The starting design is a nanobody (VHH) modelled against a bacterial ACT domain-containing protein. All structures and outcomes described here are computed, and none is measured experimentally.

Target sequence: MDFTIQRQLSIAIENKPGRLAAIGRLMAGCGVNIKDICVVDNVEQGMIRLITSDPAACKAQLASEGHVALEADVIVLILKDRPGQLEAVGSALNQAGINIDYAYGSEDAREEELRLIIKVSNLKKAAEVLSSLEA

Starting nanobody: QVQLQESGGGLVQPGGSLRLSCAASGFTFSSEHMYWVRQAPEKGLEWVSTILSDGDTKYYKDSVKGRFTVSRDNAKNTLYLQMNSLKPEDAAQYYCAANPDFYYDDSEYRGQGTQVTVSS

Co-folded model of the target and the binder:
């Protein structure tokens, strides 16, 4: 199965009024293509996760604006919009003892595909499992 | 601005070998994971290999495992692909990429490519 490994940036944000304006300022400050964004919320604080075309440049821009971004490597999969593909990925990783810490995604209606981003407990083992998995 | 320039392609007989190079500039090469992708005539872009920024972690498409070896020299900002036991089905335009994405047009993140031709 074809995949990429991309550098995700995570930024903590406060869970209070003005959060959308803060997201807008962060995105305007990066100056690169934003491929994916995920906002995760809880009672006391939120997290923004970003996949960009130039994570090093985006991290530097965020730092110049006072935001500390944490880096993590994530797996990016393009799945065809057909039954069983997500189950096949989940089953293969589970059989290898690999946790999915979280996942998020988007649909490309133009291509009838799902772009899935997953953070896993063991990236190298997960990538080996996925490289051998049939599409 | 990201600049990637592939070289080392050519004409080879089946079973032969080629070594591709990719010179990179305009970004922090040592911080980025690097990829080889290829495109045969009238076909879509196909992933071939990945090497992480650590230079040691490598992944290959099943059809090239055992025949192709990816490597990098972070001091020279250069990515390599050693291709052994070449087959006619390996004939393609080969590209290196710093951050490939099938969702976006990523032509600006790869060079012109280098042609690999395997004659029968």
């Amino acid at each position: 199965m074809d995949f990429t490994i991309q550098r995700q940036l995570s930024i903590a944000i406060e869970n209070k009024p003005g959060r959308l304006a803060a997201i807008g300022r962060l995105m305007a400050g990066c100056g690169v293509n934003i491929k994916d964004i995920c906002v995760v919320d809880n009672v006391e604080q939120g997290m923004i996760r970003l996949i960009t075309s130039d994570p090093a440049a985006c991290k530097a821009q965020l730092a110049s604006e006072g935001h500390v971004a944490l880096e993590a490597d994530v797996i990016v999969l393009i799945l065809k919009d057909r039954p069983g593909q997500l189950e096949a990925v989940g089953s293969a990783l589970n059989q290898a003892g690999i946790n999915i810490d979280y996942a998020y995604g988007s649909e490309d209606a133009r291509e009838e595909e799902l772009r899935l981003i997953i953070k896993v407990s063991n990236l190298k083992k997960a990538a080996e499992v996925l490289s051998s998995l049939e599409a | 601005q990201v600049q990637l320039q592939e070289s080392g392609g050519g004409l080879v007989q089946p079973g032969g070998s080629l070594r591709l190079s990719c010179a990179a500039s305009g970004f922090t090469f040592s911080s980025e994971h690097m990829y080889w992708v290829r495109q045969a005539p009238e076909k879509g872009l196909e992933w071939v290999s990945t090497i992480l920024s650590d230079g040691d972690t490598k992944y290959y498409k099943d059809s090239v495992k055992g025949r192709f070896t990816v490597s990098r020299d972070n001091a020279k900002n250069t990515l390599y692909l050693q291709m052994n036991s070449l087959k006619p089905e390996d004939a393609a335009q080969y590209y290196c990429a710093a951050n490939p994405d099938f969702y976006y047009d990523d032509s600006e993140y790869r060079g012109q490519g280098t042609q690999v031709t395997v004659s029968s």

Numbering is sequential along each chain and follows no antibody scheme. In CDR1, binder His33 and Tyr35 rest on target strand residues Thr4, Ile5 and Asp73, while binder Glu32 lies near the similarly charged target Asp54. CDR2 reaches the target helix bearing Lys124, and the framework meets target Asp2, Phe3 and Ser131. CDR3 spans target Lys35, Thr52, Ser53, Asp108 and Arg115. Each round is compared with the parent sequence, the best design up to that point.

## Round 1

The double mutant S53T with D101N underperforms in silico by a wide margin. Binder Ser53 in CDR2 only grazes target Arg7, whereas Asp101 in CDR3 forms salt bridges with target Lys35 and Arg115. The variant has no reliable placement. Losing the negative charge is a plausible cause, but the mutations cannot be separated.

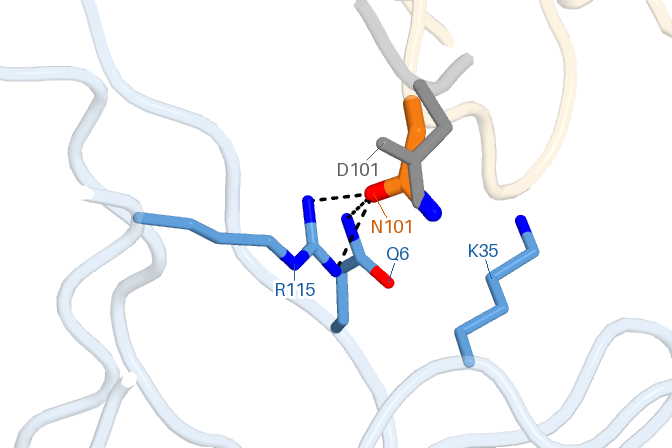
D101N is shown with target Gln6, Lys35 and Arg115, with the old side chain gray, the new one orange and target residues blue. Here and below, any dashes link polar atoms that lie close in one sampled model; some don't hold up in repeat predictions, and the text doesn't count them.

## Round 2

Together, H33A and Y103R are expected to reduce affinity sharply. Binder His33 lies against target Ile5 and hydrogen-bonds to target Asp73, while CDR3 Tyr103 rests on target Asp108 and Arg115. Alanine cannot make that bond, and arginine may repel target Arg115. Either could contribute, though the resulting pose is uncertain.

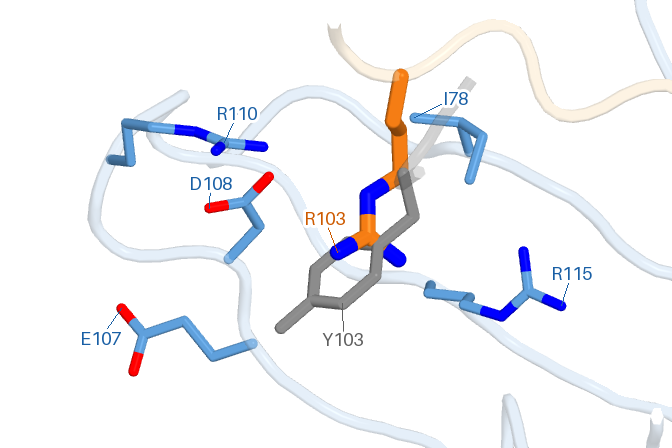
Y103R is overlaid on the parent pose near target Asp108, Arg110 and Arg115.

## Round 3

Y104W is computed to be strongly unfavorable. In CDR3, Tyr104 lies along target Lys35 and hydrogen-bonds to its backbone. No dependable pose emerges with tryptophan, whose larger ring probably cannot put a donor where the tyrosine hydroxyl sits.

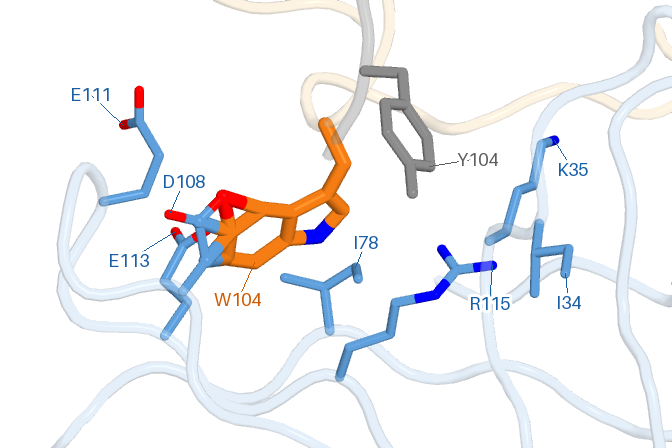
Y104W appears with nearby target residues including Ile34, Lys35 and Arg115.

## Round 4

P100E underperforms markedly in silico. Pro100 in CDR3 makes only glancing contact with target Thr4, Gln6 and Lys35, and the variant cannot be placed with confidence. Glutamate may be costly to bury here, even with a lysine nearby.

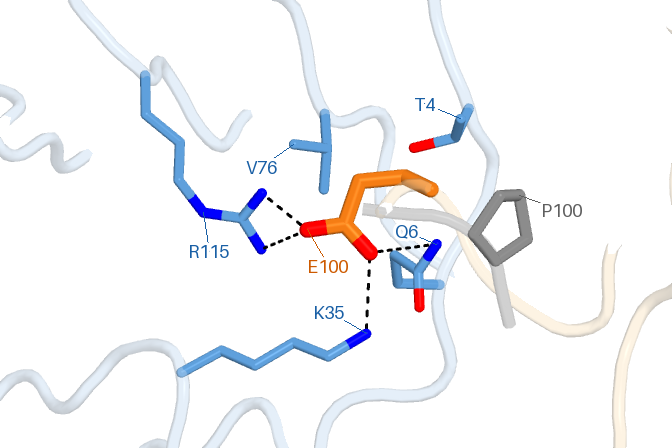
P100E is drawn among target Thr4, Gln6, Lys35, Val76 and Arg115.

## Round 5

N99Y is expected to reduce affinity substantially. The compact amide of CDR3 Asn99 hydrogen-bonds to the backbone of target Thr52 and Ser53. Tyrosine is probably too long to reproduce that geometry, although its own contacts remain unresolved.

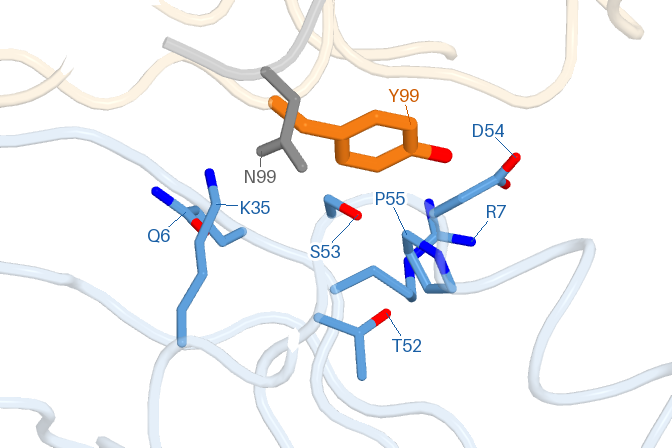
N99Y is shown near target Lys35, Thr52, Ser53 and Asp54.

## Round 6

With Y104F, the design greatly underperforms the parent sequence in silico. Phenylalanine keeps the ring of binder Tyr104 but lacks its hydroxyl, and no trustworthy pose results. Alongside the tryptophan result, this suggests that the hydrogen bond to the target Lys35 backbone matters and that an aromatic ring alone is insufficient.

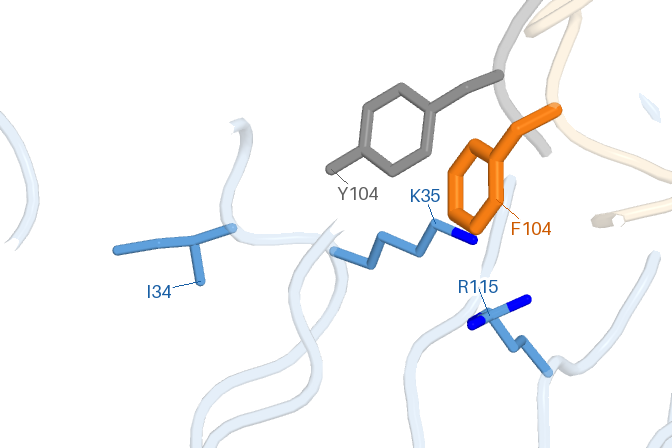
Y104F appears beside target Ile34, Lys35 and Arg115.

## Round 7

H33Y is computed to be unfavorable. Binder His33 fits against target Ile5 and Asp73, hydrogen-bonding to the latter. Tyrosine carries its polar group farther out and may miss that carboxylate, but the pose is too uncertain to confirm this.

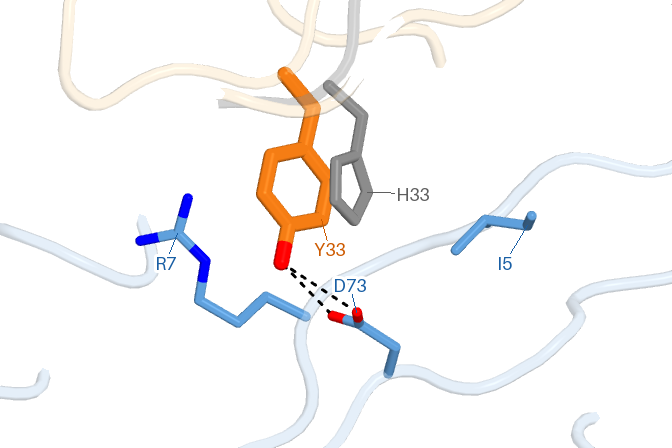
H33Y is drawn with target Ile5, Arg7 and Asp73.

## Round 8

Combining S31M with N99R is expected to reduce affinity greatly. Ser31 in CDR1 merely brushes target Arg7, while binder Asn99 bonds to the target backbone at Thr52 and Ser53. Both replacements add length, and arginine adds positive charge near target Lys35. Neither can be singled out, and the complex has no clear arrangement.

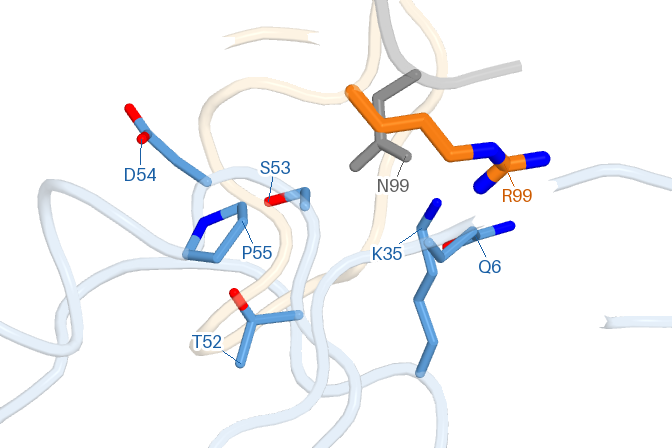
N99R is superimposed on the parent pose near target Lys35, Thr52 and Ser53.

## Round 9

The pair N99Y and D101E is computed to be highly unfavorable. It removes the backbone-binding amide of binder Asn99 and lengthens the acid that pairs with target Lys35 and Arg115, leaving no reliable pose. Since N99Y alone already carries a large penalty, the effect of glutamate remains unknown.

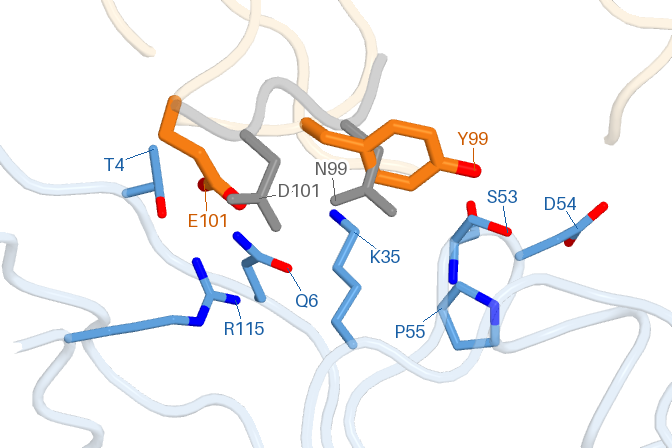
N99Y and D101E are laid onto the parent pose near target Lys35, Ser53 and Arg115.

## Round 10

Y35L underperforms heavily in silico. Binder Tyr35 sits against target Thr4 and hydrogen-bonds to the backbone of target Ile5. A leucine side chain cannot bond to this strand, which may explain why the variant finds no well-defined position. The starting design remains the parent sequence.

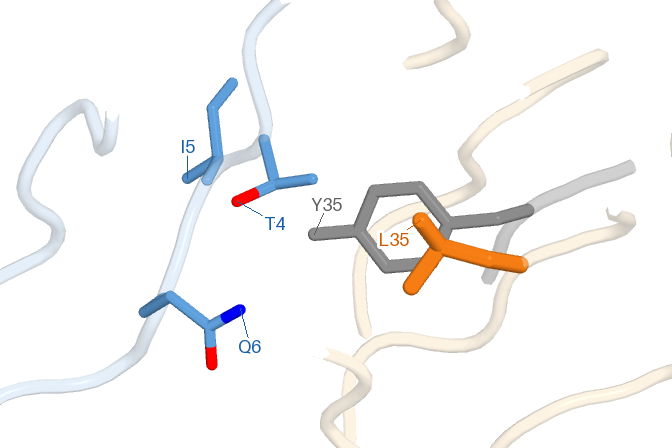
Y35L is shown beside target Thr4, Ile5 and Gln6.

## Round 11

P100F is expected to enhance affinity greatly and is carried forward. Where proline made little contact, binder Phe100 presses against target Thr4 and forms a backbone hydrogen bond with target Gln6. Binder Phe102 also gains packing against target Asp2, Phe3 and Ile78. In exchange, binder Tyr35 loses its contact with target Thr4, and binder Asn99 its bond to target Thr52.

Replacing proline frees a backbone NH, but glutamate does that too. The benefit therefore probably depends on the uncharged aromatic side chain and the accompanying repacking of the loop.

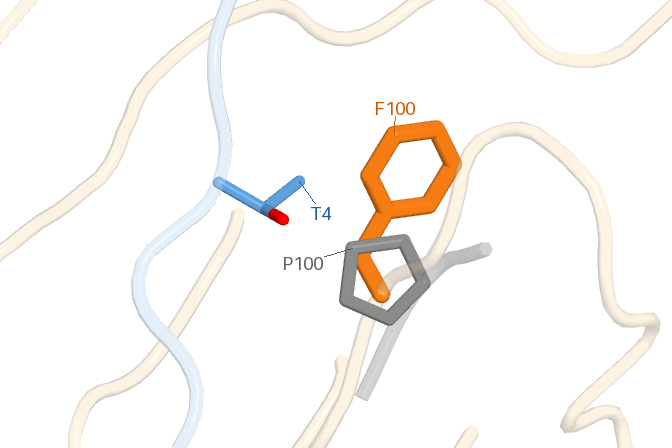
P100F is drawn with target Thr4.

## Round 12

On the new parent sequence, Y35K is computed to be very unfavorable. Binder Tyr35 still bonds to the target Ile5 backbone in the parent, whereas the lysine variant has no dependable placement. Taken with leucine, this suggests a preference for a hydroxyl held on a rigid ring.

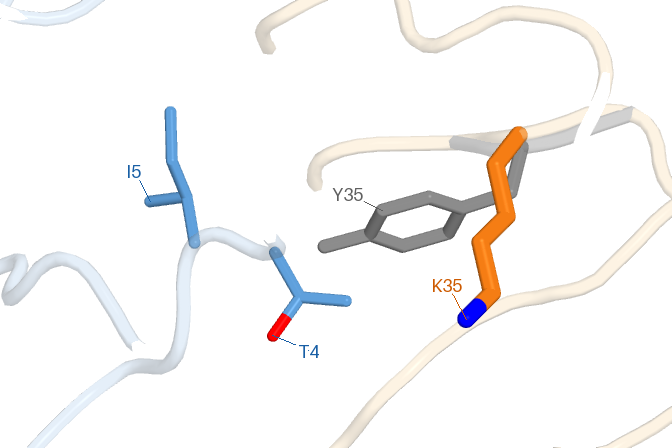
Y35K is overlaid on the parent pose beside target Thr4 and Ile5.

## Round 13

E32Y with K58T outperforms the parent sequence in silico, and both mutations are retained. In the parent, binder Glu32 only skims target Arg7. Its replacement hydrogen-bonds to target Asp54 and lies against both that residue and target Ala56, and a neutral ring plausibly suits this acidic spot better than a carboxylate.

In CDR2, Lys58 has no persistent contact, while Thr58 bonds through its backbone to target Lys124. Binder Ser53 and Asp101 gain hydrogen bonds to target Arg7 and Gln6, respectively, and binder Tyr109 loses packing against target Ser53. Each mutation's share of the improvement is unknown.

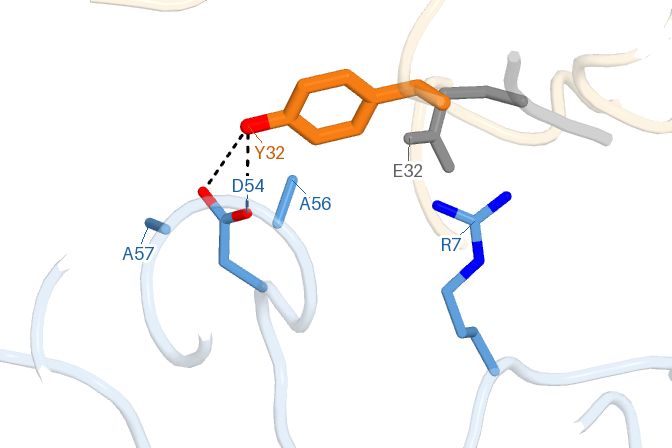
E32Y appears with target Arg7, Asp54, Ala56 and Ala57.

## Round 14

S53D is computed to be favorable and joins the parent sequence. The hydrogen bond from binder Ser53 to target Arg7 becomes a salt bridge, so charge complementarity is the likely reason. Binder Lys65 gains a bond to target Ser131 and binder Tyr109 regains contact with target Ser53, while the backbone of binder Ser31 releases target Arg7.

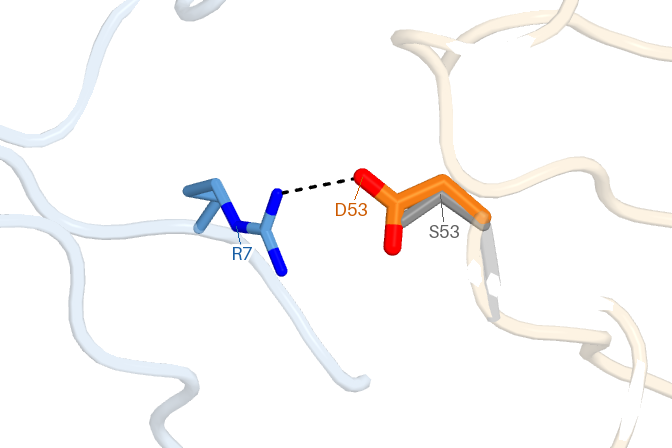
S53D is shown beside target Arg7.

## Round 15

Introducing Y103F and Y109R together is expected to reduce affinity. Binder Phe103 stays against target Ile78, Asp108 and Arg115 but loses tyrosine's packing and hydrogen bond with target Glu113. Binder Arg109 trades a hydrogen bond with target Asp54 for a salt bridge and gives up contact with target Ser53.

Packing is gained at target Thr4 and Ile5, but binder Thr58, Tyr59 and Asp106 lose interactions with target Lys124, Leu123 and Lys35, respectively. The losses appear to outweigh the gains, though neither mutation is tested alone.

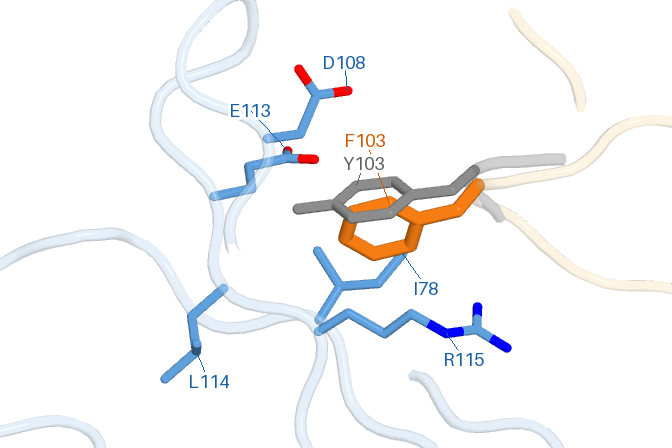
Y103F is drawn among target Ile78, Asp108, Glu113 and Arg115.

## Round 16

N99Y, now applied to the current parent sequence, underperforms in silico. The ring finds room against target Lys35 and Ser53, but asparagine's bond to the target Ser53 backbone disappears. Although binder Asp106 gains a bond to that serine, binder Thr58 and Tyr59 lose contacts with target Lys124, as does binder Phe100 with target Thr4. Accommodating the bulk seems to disturb the wider interface.

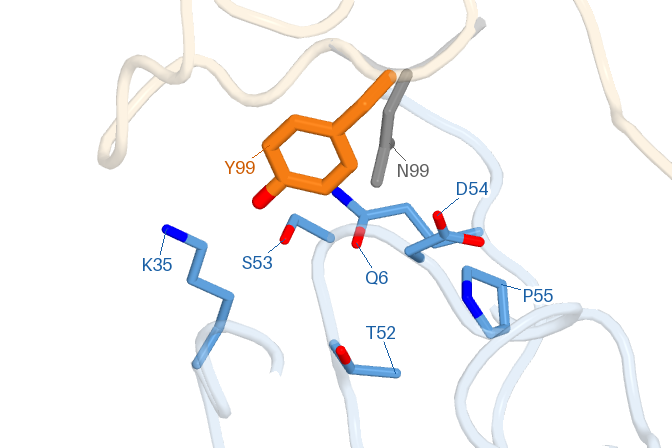
N99Y appears near target Gln6, Lys35, Thr52 and Ser53.

## Round 17

E108R is computed to be unfavorable. Glu108 in CDR3 has no lasting target contact, and arginine scarcely reaches target Asn33 and Ser53. Packing is gained at target Asp2, Thr4 and Ile5, while contacts with target Leu123 and Lys124 are lost, along with the salt bridge from binder Asp106 to target Lys35. Direct contacts do not explain the result, though reversing a charge near that lysine may contribute.

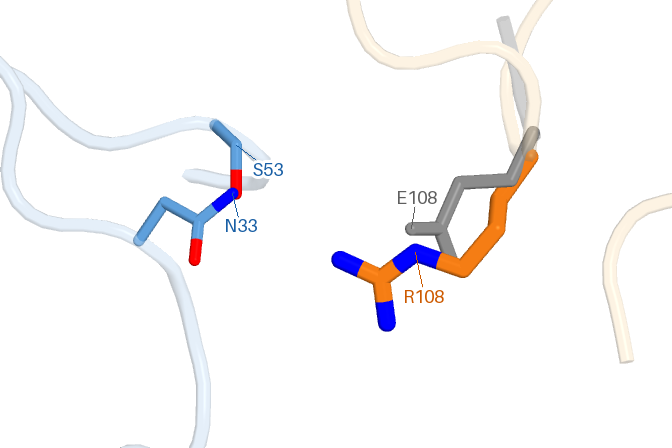
E108R is shown with target Asn33 and Ser53.

## Final design

The best design comes from round 14, carries E32Y, S53D, K58T and P100F, and far outperforms the starting nanobody in silico, with a confidently predicted interface.

Final sequence: QVQLQESGGGLVQPGGSLRLSCAASGFTFSSYHMYWVRQAPEKGLEWVSTILDDGDTTYYKDSVKGRFTVSRDNAKNTLYLQMNSLKPEDAAQYYCAANFDFYYDDSEYRGQGTQVTVSS

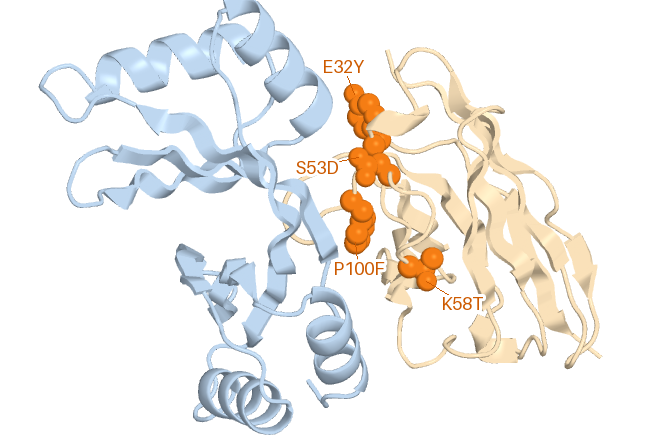
The whole final complex shows the target in pale blue and the binder in pale orange, with side chains that differ from the start as orange spheres.

The predictions favor a CDR3 that combines aromatic packing with acidic groups. Binder Phe100 and Phe102 cover the target's N-terminal residues, and binder Tyr103 reaches target Ile78 and Glu113. Binder Asp101 pairs with target Lys35 and Arg115, with binder Asp106 also engaging that lysine. Outside CDR3, they favor an acid at binder position 53 facing target Arg7 and, as a pair, binder Tyr32 and Thr58 facing target Asp54 and Lys124.

They also favor keeping binder His33 against target Asp73, and binder Tyr35, Asn99 and Tyr104 as hydrogen-bond partners for the target backbone, since every replacement tried at these positions underperforms in silico. The changes they disfavor include bulk at binder position 99, glutamate at 100, arginine at 108 and loss of the tyrosine hydroxyl at 35 or 104.